# Designing a minibinder against a Streptosporangiaceae STAS domain protein

The surface this binder covers combines a leucine-rich helical patch, a loop bearing a phenylalanine, and several arginines. It belongs to a STAS domain-containing protein from Streptosporangiaceae, and the binder meets it with the first two of its three helices.

Target sequence: MTLRHDSASEPDDATAADVTDAILYADRQLRLTYRPRPGAALIQLIGEVDSTNRPALAETLTRAGHDGDLLLIDLRHLCFVDAGGMRLLAQLCQAGTARVVNVPPYLRRLAELLDLPLCDGAPVVPTAAPIDAPDAG

Starting binder: SAEEAERRLKELWKKFRSSKGSKDAEIREKVENLASKFYYIVNNYPEDSEEFRELVQDIFQKMEELIDAFQ

Every structure and binding outcome here comes from computation, not measurement. Each variant mutates the incumbent, meaning the best binder so far.

## Serine 36 to histidine

Ser36, in helix 2, touches target Phe80 and Asp82 and hydrogen-bonds to the backbone of Val81 and Ala83. How does histidine fare?

Result: It is predicted to be very damaging, leaving no reliable binding arrangement. The ring probably cannot fit so near the target loop.

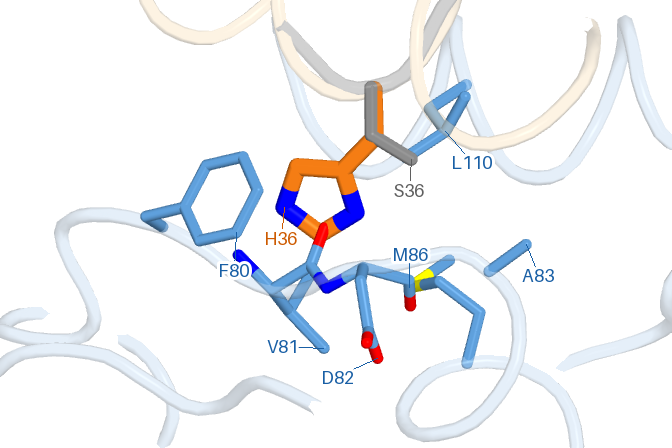
Serine 36 (gray) to histidine (orange), overlaid on the earlier pose, with target Phe80, Val81, Asp82 and Ala83 (blue). These views use one predicted model apiece and draw its polar contacts as dashes; the text follows the consensus of the predictions, so the two can differ.

## Glutamate 6 to phenylalanine, tyrosine 40 to phenylalanine

Glu6, in helix 1, forms a salt bridge with target Arg109, while Tyr40, in helix 2, rests against target Phe80. What do two phenylalanines do?

Result: The pair is predicted to be very harmful, and the binder cannot be placed with confidence. Losing the salt bridge may contribute.

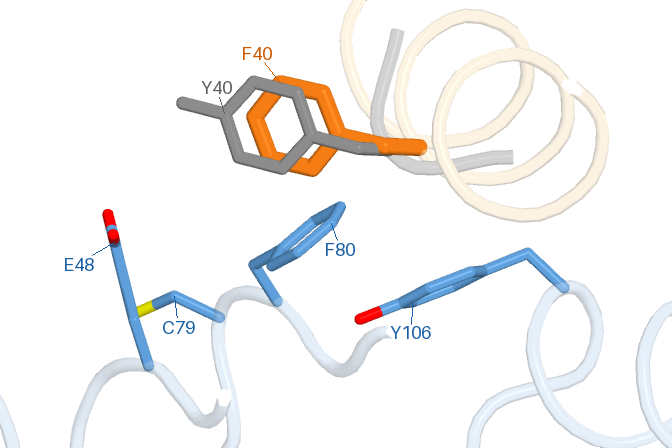
Tyrosine 40 to phenylalanine, with target Cys79, Phe80 and Tyr106.

## Serine 36 to methionine

Ser36 lies against the target from Phe80 to Ala83. Does flexible methionine suit this spot?

Result: Methionine is predicted to be highly damaging, with no dependable complex. Like histidine, it is probably too large.

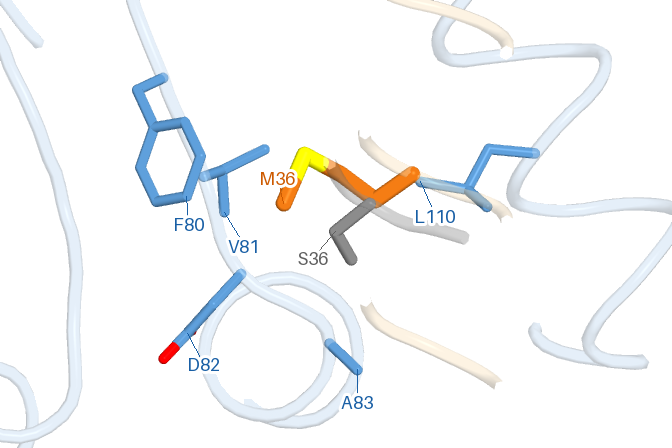
Serine 36 to methionine, with target Phe80, Asp82 and Leu110.

## Tyrosine 45 to phenylalanine

Tyr45 sits in a binder loop without lasting target contact. Does removing its hydroxyl matter?

Result: The mutation is predicted to be helpful and joins the incumbent. Phe45 also stays off the target, so contacts do not explain the gain.

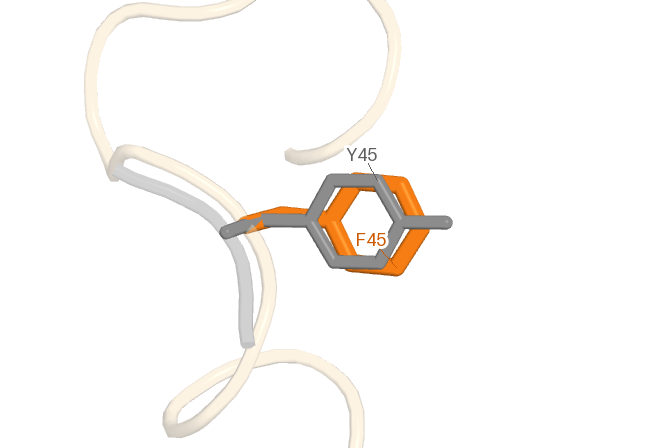
Tyrosine 45 to phenylalanine, with no target residue nearby.

## Glutamate 6 to methionine, glutamate 32 to tyrosine

Glu6 pairs with target Arg109. Glu32, in helix 2, pairs with target Arg87 and touches Leu114. What happens with neutral replacements?

Result: They are predicted to be very harmful, and the binder's placement becomes uncertain. Losing both salt bridges is a plausible cause.

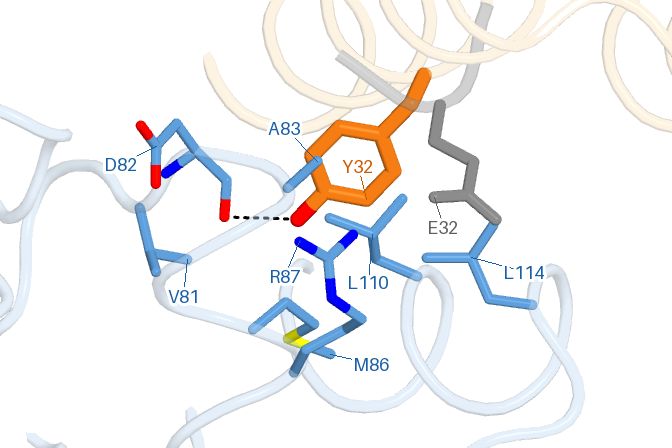
Glutamate 32 to tyrosine, with target Ala83, Arg87 and Leu114.

## Tyrosine 40 to phenylalanine

Tyr40 leans on target Phe80. What does phenylalanine do by itself?

Result: It is predicted to be harmless, and the incumbent stays. Phe40 keeps the contact, suggesting that the Glu6 mutation drove the earlier loss with two phenylalanines.

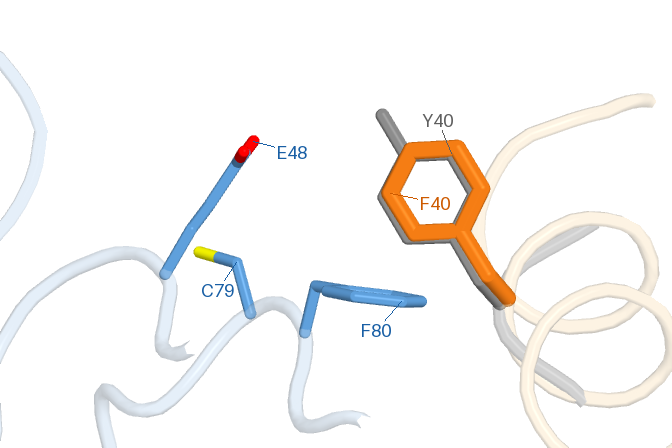
Tyrosine 40 to phenylalanine, with target Glu48, Cys79 and Phe80.

## Tyrosine 39 to valine, asparagine 44 to methionine

In helix 2, Tyr39 lies across target Tyr106, Arg109 and Leu110, while Asn44 grazes target Cys79. How does this variant compare?

Result: It is predicted to be severely damaging, with no convincing placement. Valine probably cannot span the ring's contacts, though Met44 may contribute.

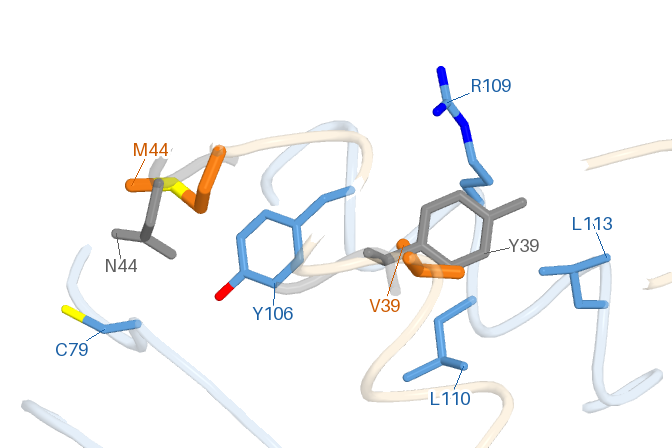
Tyrosine 39 to valine and asparagine 44 to methionine, with target Cys79, Tyr106, Arg109 and Leu110.

## Leucine 9 to valine, tyrosine 40 to leucine

Leu9, in helix 1, brushes target Leu113, and Tyr40 meets target Phe80. What do smaller side chains do?

Result: Together they are predicted to be very harmful. Leu40 still meets Phe80, but Val9 has no lasting contact and binder Ser36 leaves target Asp82. Looser packing may be responsible.

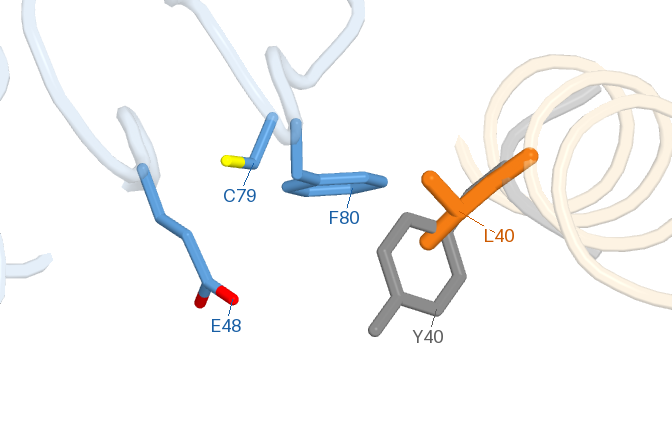
Tyrosine 40 to leucine, with target Glu48, Cys79 and Phe80.

## Leucine 9 to lysine

Leu9 only skims target Leu113. Does a positive charge suit this position?

Result: Lysine is predicted to be highly damaging, and no reliable complex emerges. Its charge may disturb a nonpolar environment.

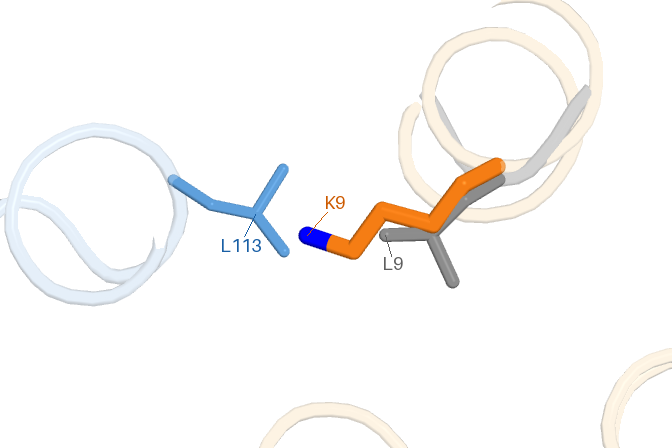
Leucine 9 to lysine, overlaid on the earlier pose, with target Leu113.

## Serine 36 to alanine, valine 42 to leucine

Ser36 now hydrogen-bonds to target Val81's backbone and touches Asp82. Val42, also in helix 2, lacks lasting target contact. How does the pair fare?

Result: It is predicted to be advantageous, and both mutations carry forward. Ala36 nestles against target Phe80 and Leu110, while Leu42 grazes target Arg109. Snug nonpolar packing may outweigh the lost hydrogen bond, but neither mutation is tested alone.

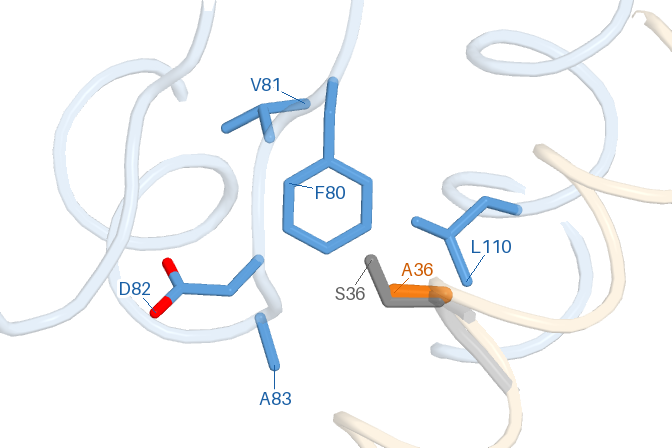
Serine 36 to alanine, with target Phe80, Val81, Asp82 and Leu110.

## Leucine 9 to tyrosine

Leu9 makes marginal contact with target Leu113. What does an aromatic ring change?

Result: Tyrosine is predicted to be harmful, despite fuller contact with Leu113. Target contacts do not explain this; the ring may fit poorly within the binder.

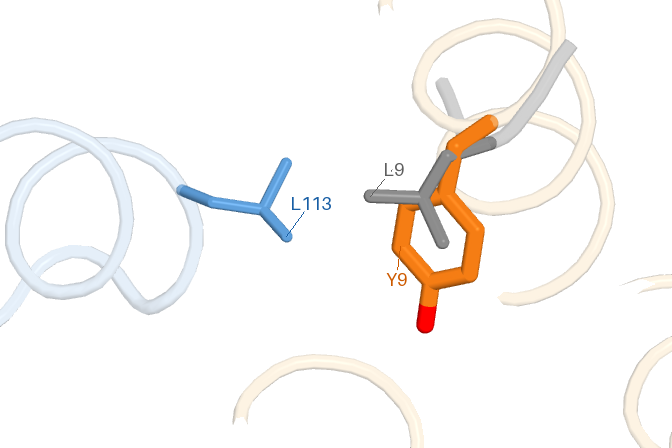
Leucine 9 to tyrosine, with target Leu113.

## Glutamate 32 to aspartate, alanine 35 to aspartate

Glu32 engages target Arg87 and Leu114, while Ala35, a helical turn away, brushes target Leu110 and Leu113. How do two aspartates compare?

Result: They are predicted to be very damaging, leaving the binding arrangement uncertain. Asp32 may fall short of Arg87, and Asp35 probably puts charge against the leucines.

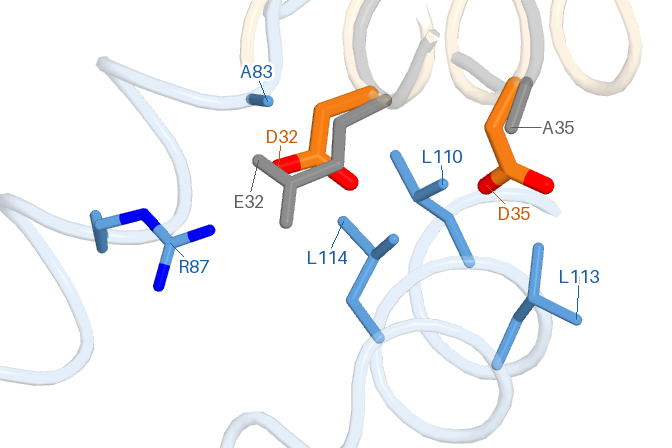
Glutamate 32 and alanine 35 to aspartate, overlaid on the earlier pose, with target Arg87, Leu110 and Leu113.

## Leucine 9 to glutamate

Leu9 just reaches target Leu113. What about a negative charge?

Result: Glutamate is predicted to be very harmful, although the faint contact persists. With both charges faring poorly, this position appears to prefer a nonpolar residue.

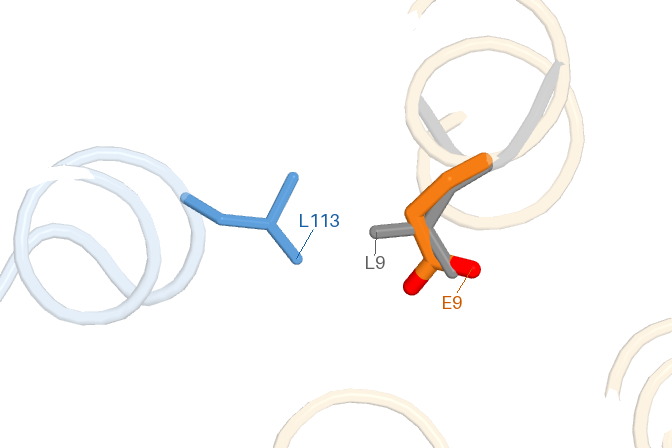
Leucine 9 to glutamate, overlaid on the new pose, with target Leu113.

## Lysine 37 to arginine

Lys37, in helix 2, rests against target Phe80. Does the kind of positive side chain matter?

Result: Arginine is predicted to be tolerated but is not adopted. It only grazes Phe80, suggesting that this contact contributes little.

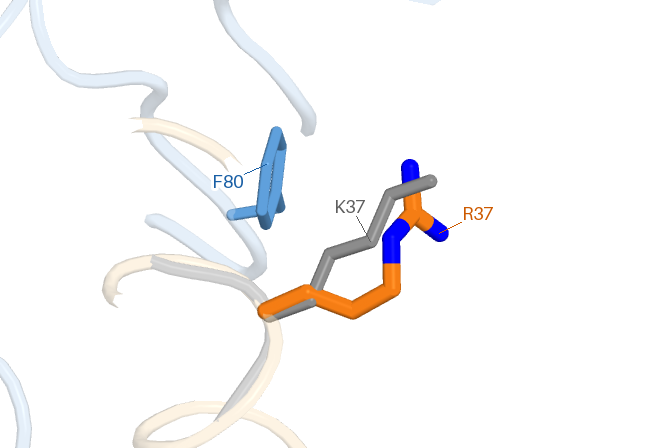
Lysine 37 to arginine, overlaid on the new pose, with target Phe80.

## Tryptophan 13 to phenylalanine, phenylalanine 70 to tyrosine

Trp13, in helix 1, covers target Leu113 and Leu114. Phe70, in helix 3, has no lasting target contact. What follows from changing both rings?

Result: This variant is predicted to be helpful and becomes the incumbent. Phe13 covers both leucines, and Tyr70 stays off the target. Binder Leu9 now settles against target Leu113, whose backbone accepts a hydrogen bond from binder Arg17. The smaller ring may let helix 1 sit closer, though Tyr70 could contribute.

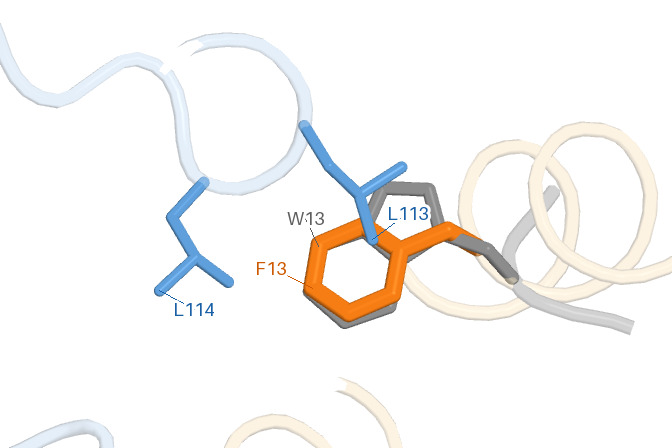
Tryptophan 13 to phenylalanine, with target Leu113 and Leu114.

## Glutamate 11 to aspartate, aspartate 68 to glutamate

Neither Glu11, in helix 1, nor Asp68, in helix 3, steadily contacts the target. Does swapping them matter?

Result: The swap is predicted to be harmless, and the incumbent stands. Both remain acidic and off the interface, which probably explains why.

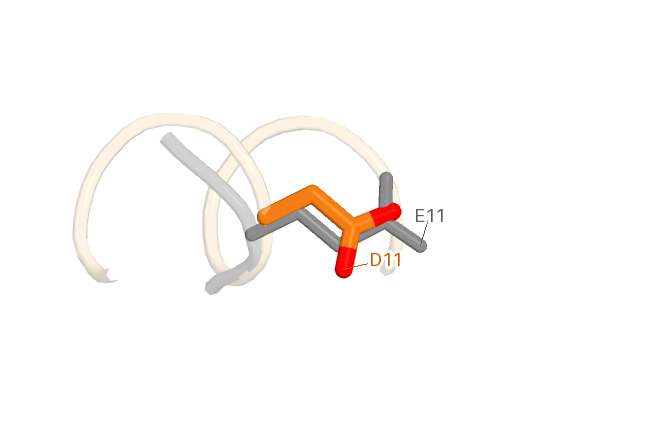
Glutamate 11 to aspartate, with no target residue nearby.

## Glutamate 32 to glutamine, tyrosine 39 to leucine

Glu32 engages target Arg87 and Leu114, and Tyr39 spans target Tyr106, Arg109 and Leu110. How do glutamine and leucine compare?

Result: The pair is predicted to be damaging. Gln32 trades the salt bridge for a hydrogen bond and Leu39 misses Tyr106; either could explain the loss. Binder Tyr40 picks up target Cys79 and Tyr106, while binder Ala36 loses target Asp82.

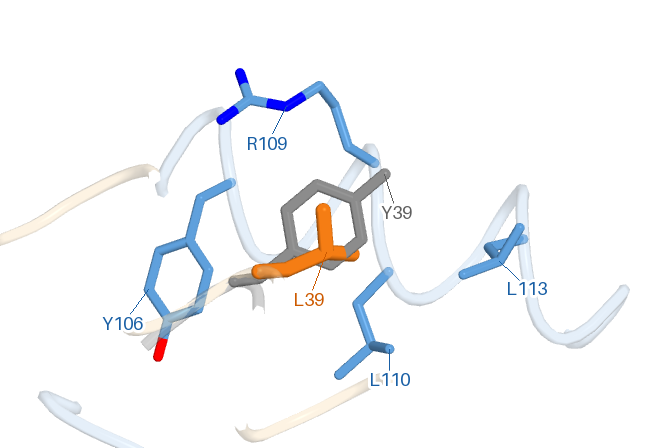
Tyrosine 39 to leucine, overlaid on the new pose, with target Tyr106, Arg109 and Leu110.

## Lysine 37 to serine, tyrosine 39 to tryptophan

Lys37 now only brushes target Phe80, while Tyr39 covers target Tyr106, Arg109 and Leu110. What if one shrinks and the other grows?

Result: The combination is predicted to be very harmful. Both positions keep their contacts, but binder Glu29 loses its salt bridge to target Arg54, and binder Ala36 leaves target Leu110. The larger ring may displace helix 2, though Ser37 could share responsibility.

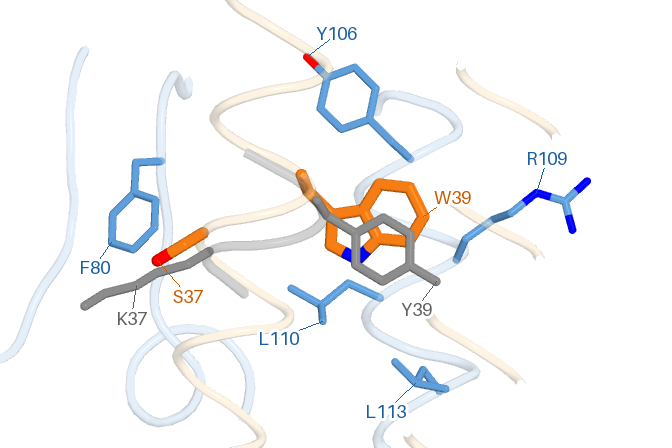
Lysine 37 to serine and tyrosine 39 to tryptophan, with target Phe80, Tyr106, Arg109 and Leu110.

## Phenylalanine 13 to valine, glutamate 32 to arginine

Phe13 covers target Leu113 and Leu114, and Glu32 engages target Arg87 and Leu114. What do a smaller side chain and a reversed charge do?

Result: They are predicted to be severely damaging. Val13 loses Leu114, while Arg32 keeps it but brings positive charge beside Arg87. Binder Glu29 switches from target Arg54 to Arg87. Repulsion and reduced packing may both contribute.

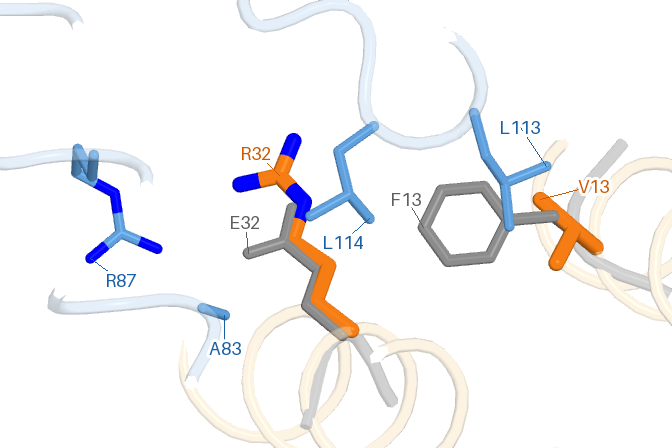
Phenylalanine 13 to valine and glutamate 32 to arginine, with target Arg87, Leu113 and Leu114.

## What this target wants from a binder

The best design carries tyrosine 45 to phenylalanine, serine 36 to alanine, valine 42 to leucine, tryptophan 13 to phenylalanine and phenylalanine 70 to tyrosine. Together these are predicted to be highly advantageous over the start, with a confidently modelled interface.

Final binder: SAEEAERRLKELFKKFRSSKGSKDAEIREKVENLAAKFYYILNNFPEDSEEFRELVQDIFQKMEELIDAYQ

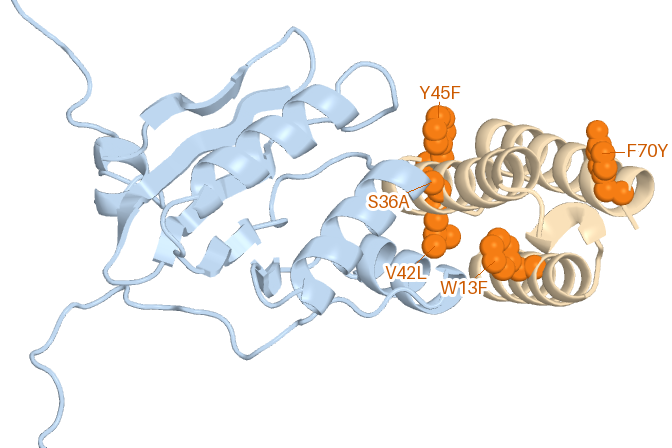
The final complex, with the target pale blue, the binder pale orange and mutated side chains as orange spheres.

The predictions favor a closely fitted nonpolar center. Binder Leu9 and Phe13 cover the target's Leu113 and Leu114 patch, a small residue at 36 sits against its loop, and Tyr39 spans its Tyr106, Arg109 and Leu110. Tyrosine or phenylalanine at binder position 40 suits target Phe80. Around this center, binder Glu6, Glu29 and Glu32 pair with target Arg109, Arg54 and Arg87 respectively, while binder Arg17 and Asn33 hydrogen-bond to the target backbone.

The predictions disfavor bulk at binder position 36, and charge or tyrosine at 9. On the less direct evidence of paired mutations, they also argue against replacing Glu6, Glu32 or Tyr39, shrinking Phe13 to valine, or putting an acid at 35.